Client: My target is a DUF1330 domain-containing protein from Gammaproteobacteria, and the site is a mostly helical surface.

The target sequence is: MTLLPVFLHIESSPNLQESQAFQQYIGLAPQLMQQYGGVPIASYDVEEALDGGRSPKAFVVVSFPDREAIYAFFNDPAYQAIIPLRDKAFAHLRFFITSERI

My starting antibody Fv is: VH: EVQLVQSGAEVKKPGSSVKVSCKASGGNFSRYFISWVRQAPGQGLEWMGVILPILGFTNYAQKFQGRVTITADESTSTAYMELSSLRSEDTAVYYCARVEMNDFSLAYWGQGTLVTVSS VL: NFMLTQPHSVSESPGKTVTISCTRSSGSIRSSPVQWYQQRPGSAPTTVIYENNKRPSGVPDRFSGSIDSSSNSASLTISGLKTEDEADYYCQSFDRDLFTFVFGGGTKLTVL

Structure prediction before any mutation:
Amino acid sequence: MTLLPVFLHIESSPNLQESQAFQQYIGLAPQLMQQYGGVPIASYDVEEALDGGRSPKAFVVVSFPDREAIYAFFNDPAYQAIIPLRDKAFAHLRFFITSERI
Amino acid sequence: EVQLVQSGAEVKKPGSSVKVSCKASGGNFSRYFISWVRQAPGQGLEWMGVILPILGFTNYAQKFQGRVTITADESTSTAYMELSSLRSEDTAVYYCARVEMNDFSLAYWGQGTLVTVSS
Amino acid sequence: NFMLTQPHSVSESPGKTVTISCTRSSGSIRSSPVQWYQQRPGSAPTTVIYENNKRPSGVPDRFSGSIDSSSNSASLTISGLKTEDEADYYCQSFDRDLFTFVFGGGTKLTVL
């Protein structure tokens, strides 16, 4: 059995004025991630920014088999085709590739 | 080379439904949008809707919402457009086209399918 | 959502130049790429311009496209008109807000 040491960390704030685009995107993107072995392992609502600054509304962590799978997901023409929905759906969106700290 | 081959012409009575097929070859059928566009005799091009087969994502022009259903069969690389409750003004040539994702252009068109609605 | 408005018809003599306009009703013409399609009677449309000003392989360089932000419009220009250019021409763009495809009403080009 192979461990999954690579993660996609997503920080986001929905665009509340575009709830339809948001619902469409979150219904589509996970299906495509799954085709590249992406499995959501954690999802958090942000309760408070302790430094008093602005923060995203949510953090999501998705495990992938390797970083090449993450690149393949973002380069998939089907994902690229729904980027207009993504850009409309979120006021803030950041993606990070991470690994477990030893 | 991308090719789109549509089903043959149909004659329908008012109130019935028609289902037009669009078989794609020479490409990544499931990962590109297929649009449907119709043209009534002597009229312009009218967009009806689109599907992204791998995700089952569809979006329809408001005029056709509730009467049009667009589906796809990935195993046969075929998209379908079904229009229900047909009226005489639905007489048109129906085209499928593959969308280029970079610019949302309709780069590859089927040959068209004439649907005639008459009593 | 927005509409694209084209003149209903234009005409010009062989050898001359014609320009067909495509005016966007709301939002910037620059928000999405504009395409132009040529359609001859009995045939499916074919692309003559994509991404505002690019020509597909096999389209003569006498076909050109442009964008004008001040008039909020796109234009198809055909120089050195030939009788085979007589066709219907459609502009098309994409509505990012509604995720829909928008066609102009079409322009009949007559070459006299």

Consultant: All effects on binding here are estimated from modelled structures, with no experimental test. Numbering runs sequentially along each chain. The heavy-chain loops cover target L28, L32, Q35 and part of the stretch from D76 to P84, while light-chain CDR-L3 reaches target P84, L85 and K88. Each variant is compared with the parent sequence, the best design so far.

Client: What happens with heavy-chain R31V and L55F?

Consultant: In CDR-H1, R31 forms a hydrogen bond to target Q35 and a salt bridge to target D76. In CDR-H2, L55 rests against target L28 and L32. Predicted affinity decreases sharply, with no reliable binding pose. Valine cannot make arginine's polar contacts, but either change could be responsible.

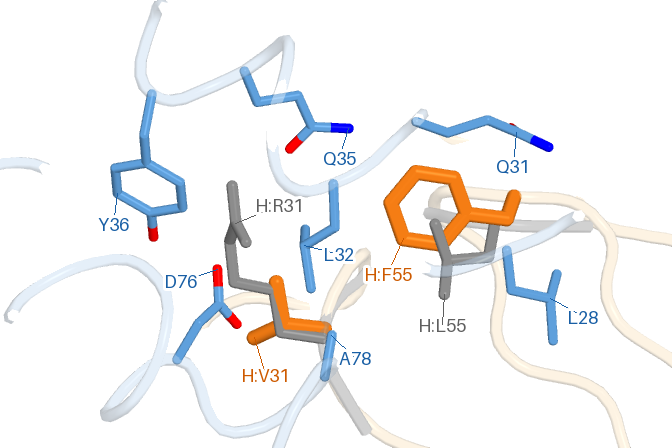
Heavy-chain R31V and L55F are overlaid on the parent pose, with old side chains gray, new ones orange and target residues, including L28, Q35 and D76, blue. Dashes in these pictures mark polar contacts in a single prediction; some don't hold up in repeat predictions, and the text doesn't count them.

Client: And heavy-chain R31K with F57A?

Consultant: R31 holds target Q35 and D76, and F57 in CDR-H2 touches target L28. This pair is predicted to be strongly deleterious and cannot be placed with confidence. Keeping the positive charge is not enough, at least when the aromatic ring is also removed.

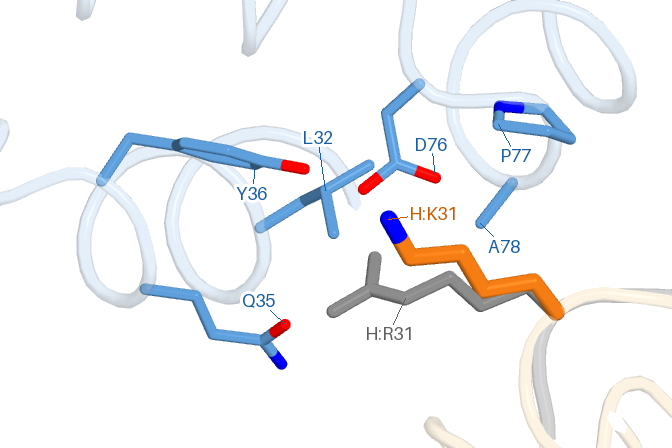
Heavy-chain R31K is overlaid on the parent pose near target Q35 and D76.

Client: What about heavy-chain L52H?

Consultant: L52 in CDR-H2 sits against target A78. The modelled interaction gets much weaker, and no dependable pose emerges. A polar ring may be a poor partner for alanine's methyl group.

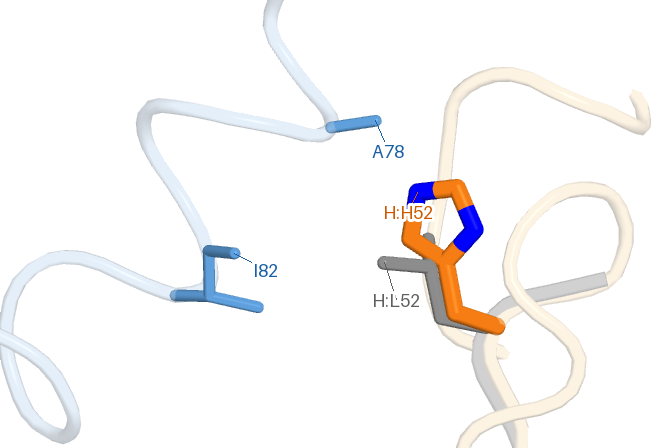
Heavy-chain L52H is overlaid on the parent pose near target A78 and I82.

Client: How does heavy-chain M101N fare?

Consultant: M101 in CDR-H3 touches target A81. Predicted affinity increases, making this the parent sequence. Asparagine hydrogen-bonds to the backbone of target P77 and contacts Q80 and A81, suggesting that a shorter residue fits this helix better. Elsewhere, light-chain R96 gains a salt bridge to target D87, heavy-chain L52 reaches target A81, and heavy-chain I54 loses target Q35.

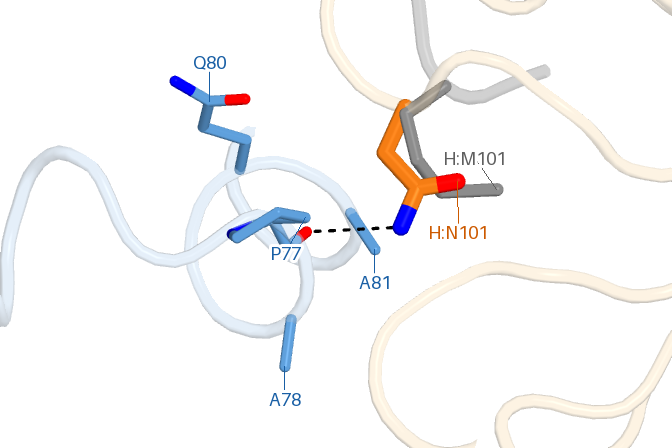
Heavy-chain M101N is shown with target P77, Q80 and A81.

Client: What does light-chain D97Y do?

Consultant: D97 in CDR-L3 hydrogen-bonds to target K88 through its own backbone. The change is predicted to be neutral and is not kept. Tyrosine preserves that bond, adds one to target E18 and leans on both residues, so extra contacts need not improve a design.

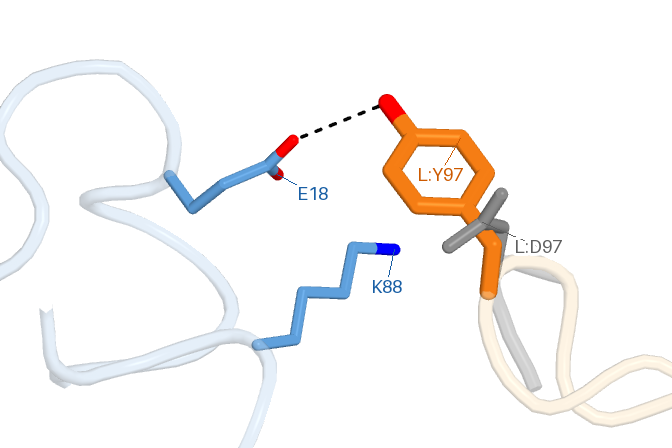
Light-chain D97Y is shown with target E18 and K88.

Client: And heavy-chain N101P with light-chain R96K?

Consultant: N101 engages target P77, Q80 and A81, while R96 in CDR-L3 touches target P84 and pairs with D87. The combination is predicted to boost binding, and both changes carry forward. Proline nestles against the same three residues without the hydrogen bond, and K96 makes no lasting contact. Heavy-chain L55 gains target I82, while heavy-chain L52 loses target A81. Compact shape may matter more than hydrogen bonding at 101, though neither change is isolated.

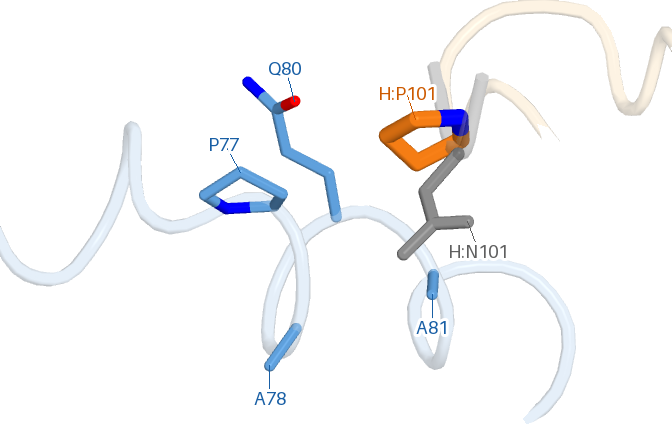
Heavy-chain N101P is shown with target P77, Q80 and A81.

Client: What about heavy-chain N28S and L55F?

Consultant: N28 in CDR-H1 has no persistent target contact, whereas L55 now touches target L28, Q31, L32 and I82. The variant ranks far lower. S28 stays unengaged, and F55 loses target I82, perhaps because a flat ring fits between the helices less well than leucine.

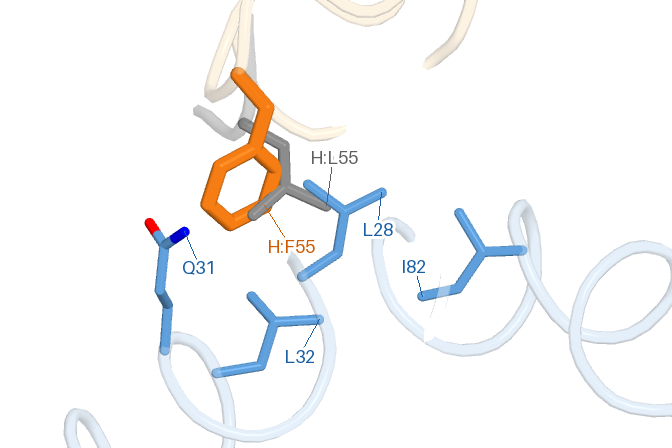
Heavy-chain L55F is shown with target L28, Q31, L32 and I82.

Client: How about heavy-chain F33L with light-chain L98A?

Consultant: F33 in CDR-H1 meets target A81, and L98 in CDR-L3 has no stable target partner. The modelled interaction gets stronger, so this becomes the parent sequence. L33 still meets target A81 and A98 remains unengaged, so the contacts do not explain the gain or assign it to either change.

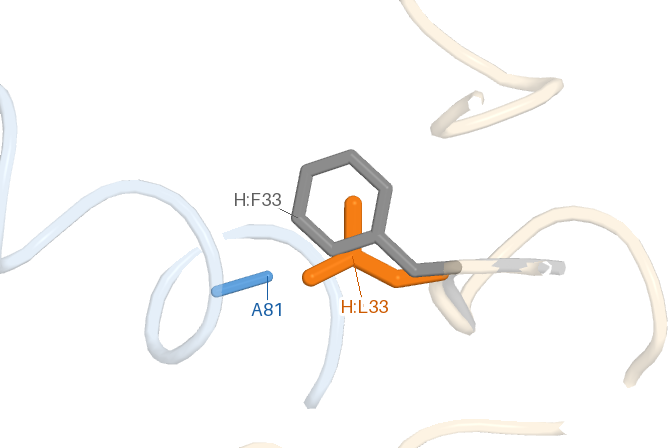
Heavy-chain F33L is shown with target A81.

Client: What comes of heavy-chain R31S and L52V?

Consultant: R31 engages target Q35 and D76 and shares a backbone-to-backbone hydrogen bond with target A78, which L52 also touches. The pair is predicted to diminish binding greatly, leaving the pose uncertain. Either shorter side chain may fail to reach its partners.

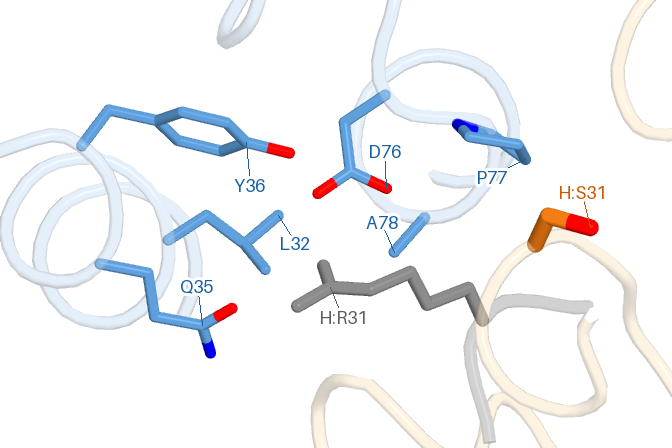
Heavy-chain R31S is overlaid on the parent pose near target Q35, D76 and A78.

Client: And heavy-chain L55F alone?

Consultant: L55 lies against target L28, Q31, L32 and I82. Predicted affinity decreases. Phenylalanine retains only L28, although heavy-chain F57 and light-chain F99 pick up target L85. This supports a poorer fit for the ring. The drop is smaller than with heavy-chain N28S included, but the parent sequence also differs.

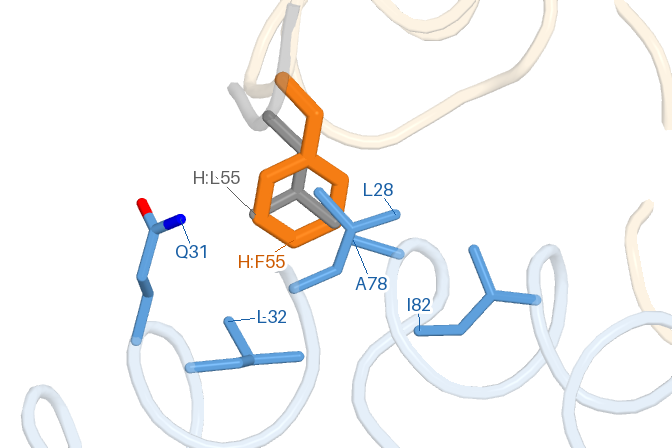
Heavy-chain L55F is shown with target L28, Q31, L32 and I82.

Client: What about heavy-chain L55R?

Consultant: Leucine occupies that largely hydrophobic patch around target L28, L32 and I82. The change is predicted to be strongly deleterious. The antibody adopts a different pose, where arginine hydrogen-bonds to target Q35, forms a salt bridge with D76 and touches A78. Its charge probably suits the original patch poorly.

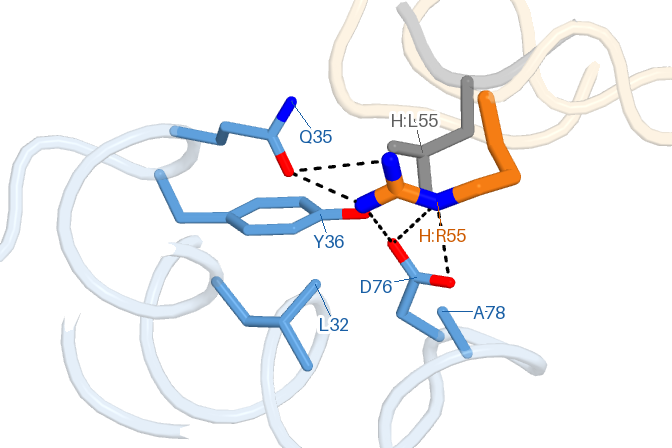
Heavy-chain L55R is shown near target Q35, D76 and A78, with the parent overlaid on the new pose.

Client: And heavy-chain L52Y with L55Y?

Consultant: L52 contacts target A78, and L55 covers the neighbouring hydrophobic patch. The modelled interaction gets far weaker, without a trustworthy pose. Two large rings may crowd the helices, though their effects cannot be separated here.

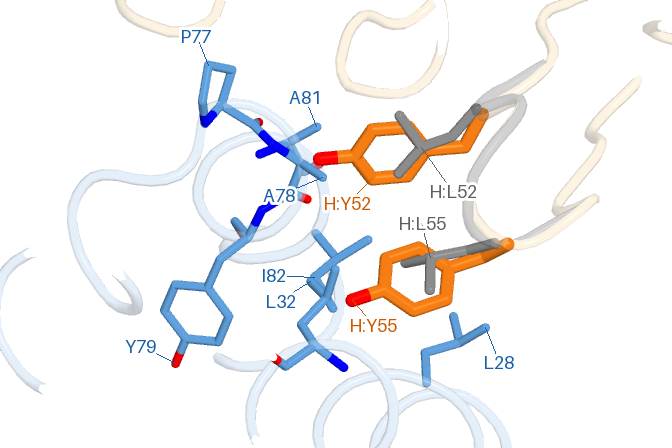
Heavy-chain L52Y and L55Y are overlaid on the parent pose near target L28, L32, A78 and I82.

Client: How do heavy-chain L52F and P101Y fare?

Consultant: L52 touches target A78, and P101 touches target P77, Q80 and A81. Predicted affinity decreases steeply, and the binding pose is unresolved. There may be too little room for aromatic bulk at one or both positions.

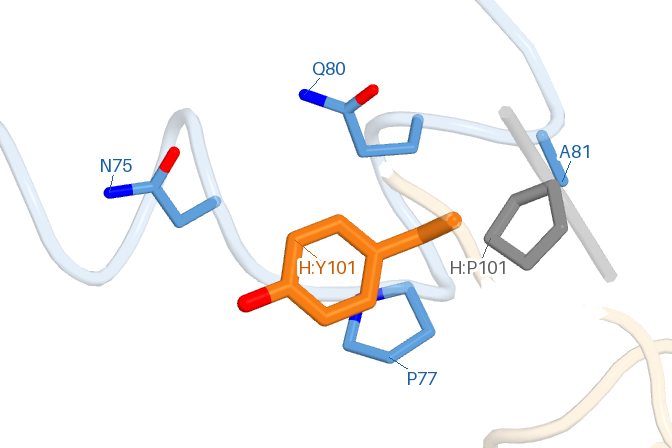
Heavy-chain P101Y is shown with target P77, Q80 and A81.

Client: What about heavy-chain Y32T with light-chain F94L?

Consultant: Y32 in CDR-H1 rests on target P77, and F94 in CDR-L3 on target P84. This variant ranks much lower. L94 keeps its contact, but T32 only grazes target P77. Heavy-chain P101 loses target Q80 and A81, while heavy-chain R31 gains packing against target A78. Aromatic rings often stack well on proline, so removing either may loosen the fit.

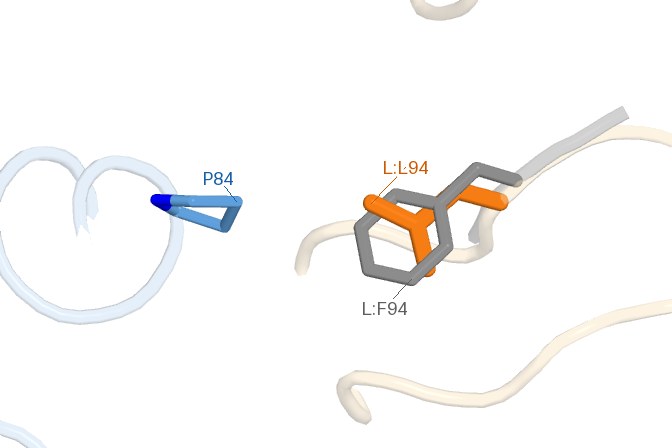
Light-chain F94L is shown with target P84.

Client: And light-chain D97S?

Consultant: D97 makes its backbone hydrogen bond to target K88. Predicted affinity is about unchanged, and the parent sequence stays. Serine keeps the bond, and heavy-chain F57 and light-chain F99 gain target L85. As with tyrosine, the tolerance probably reflects a bond that needs no particular side chain.

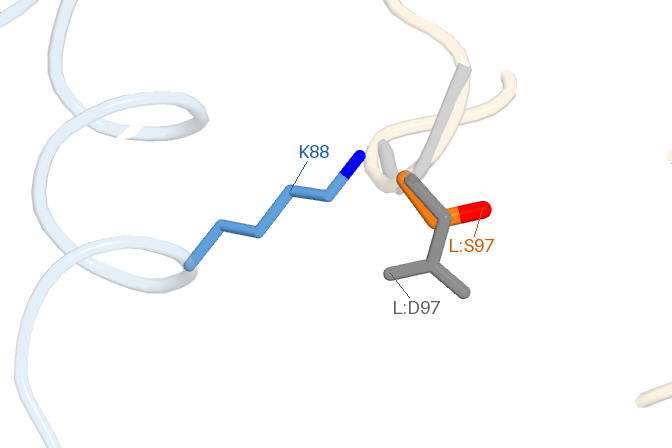
Light-chain D97S is shown with target K88.

Client: What do heavy-chain R31I and L33I do?

Consultant: R31 bonds with target Q35, D76 and A78, while L33 touches target A81. The pair is predicted to diminish binding severely, and no convincing pose is found. Losing arginine's polar contacts is a plausible cause, but the different branching at 33 may contribute.

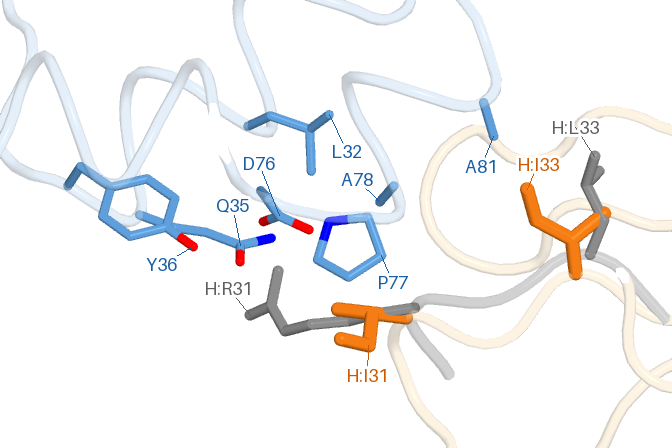
Heavy-chain R31I and L33I are overlaid on the parent pose near target Q35, D76 and A81.

Client: How about heavy-chain L55Y alone?

Consultant: L55 contacts target L28, Q31, L32 and I82. The modelled interaction gets much weaker. Tyrosine touches target L28 and Q31 and hydrogen-bonds to Q35 and the L32 backbone, while heavy-chain F57 and light-chain F99 gain target L85. These additions apparently cannot replace hydrophobic packing against target L32 and I82.

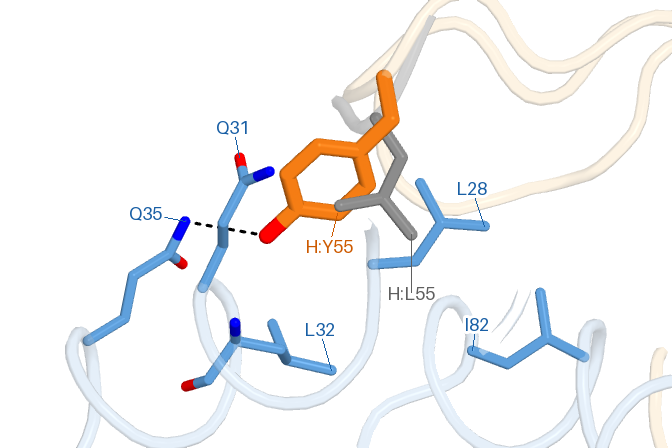
Heavy-chain L55Y is shown with target L28, Q31, L32, Q35 and I82.

Client: And heavy-chain R31N with P53A?

Consultant: R31 bonds with target Q35, D76 and A78, and P53 in CDR-H2 makes no sustained contact. Predicted affinity decreases. Asparagine hydrogen-bonds to target D76 and keeps the A78 backbone bond, but loses the salt bridge and Q35. A53 stays unengaged, while heavy-chain F57 and light-chain F99 gain target L85. Lost charge and reach may explain the decline, as may a more flexible loop.

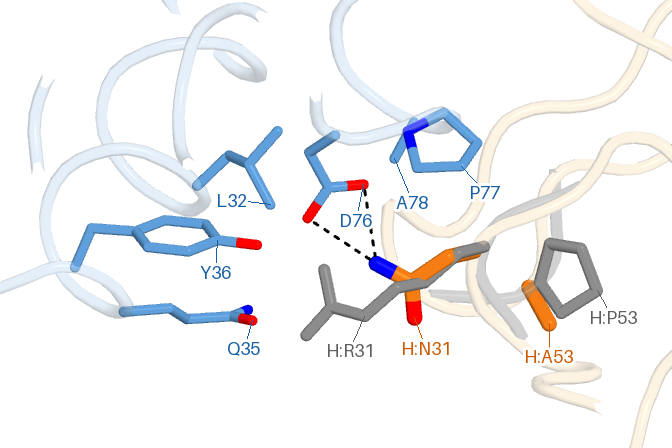
Heavy-chain R31N and P53A are shown with target Q35, D76 and A78.

Client: Which design ranks highest overall?

Consultant: The one carrying heavy-chain F33L and M101P with light-chain R96K and L98A. Its predicted affinity is far above that of the start, and its interface is modelled with confidence.

Its sequences are: VH: EVQLVQSGAEVKKPGSSVKVSCKASGGNFSRYLISWVRQAPGQGLEWMGVILPILGFTNYAQKFQGRVTITADESTSTAYMELSSLRSEDTAVYYCARVEPNDFSLAYWGQGTLVTVSS VL: NFMLTQPHSVSESPGKTVTISCTRSSGSIRSSPVQWYQQRPGSAPTTVIYENNKRPSGVPDRFSGSIDSSSNSASLTISGLKTEDEADYYCQSFDKDAFTFVFGGGTKLTVL

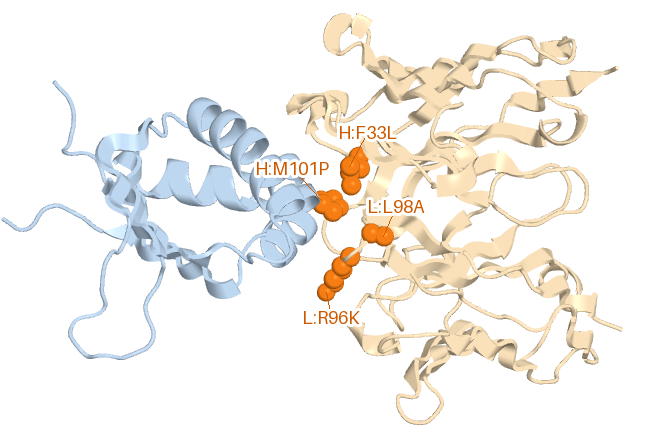
The final complex shows the target in pale blue and the antibody in pale orange, with side chains that differ from the start as orange spheres.

Client: So what does this target want from a binder?

Consultant: The predictions favor compact nonpolar side chains against its helices, alongside a charged anchor. In the heavy chain, that means arginine at 31 for target Q35 and D76, leucine at 52 for target A78, leucine at 55 for target L28, Q31, L32 and I82, and a compact residue such as proline at 101 for target P77, Q80 and A81. The case for arginine is less direct, since it is only ever replaced alongside another change.

Around these, the favored design places heavy-chain L33 on target A81, heavy-chain Y32 on target P77 and heavy-chain F57 on target L28. Heavy-chain F104 and light-chain F94 and F99 bring aromatic rings to target P84. None of these is changed in isolation. Light-chain 97 bonds through its backbone and tolerates aspartate, serine or tyrosine.

The predictions argue against aromatic rings at heavy-chain 52 and 55, arginine at heavy-chain 55 and, more tentatively, bulk at heavy-chain 101. On the target's hydrophobic patch, they favor keeping close packing over trading it for extra hydrogen bonds.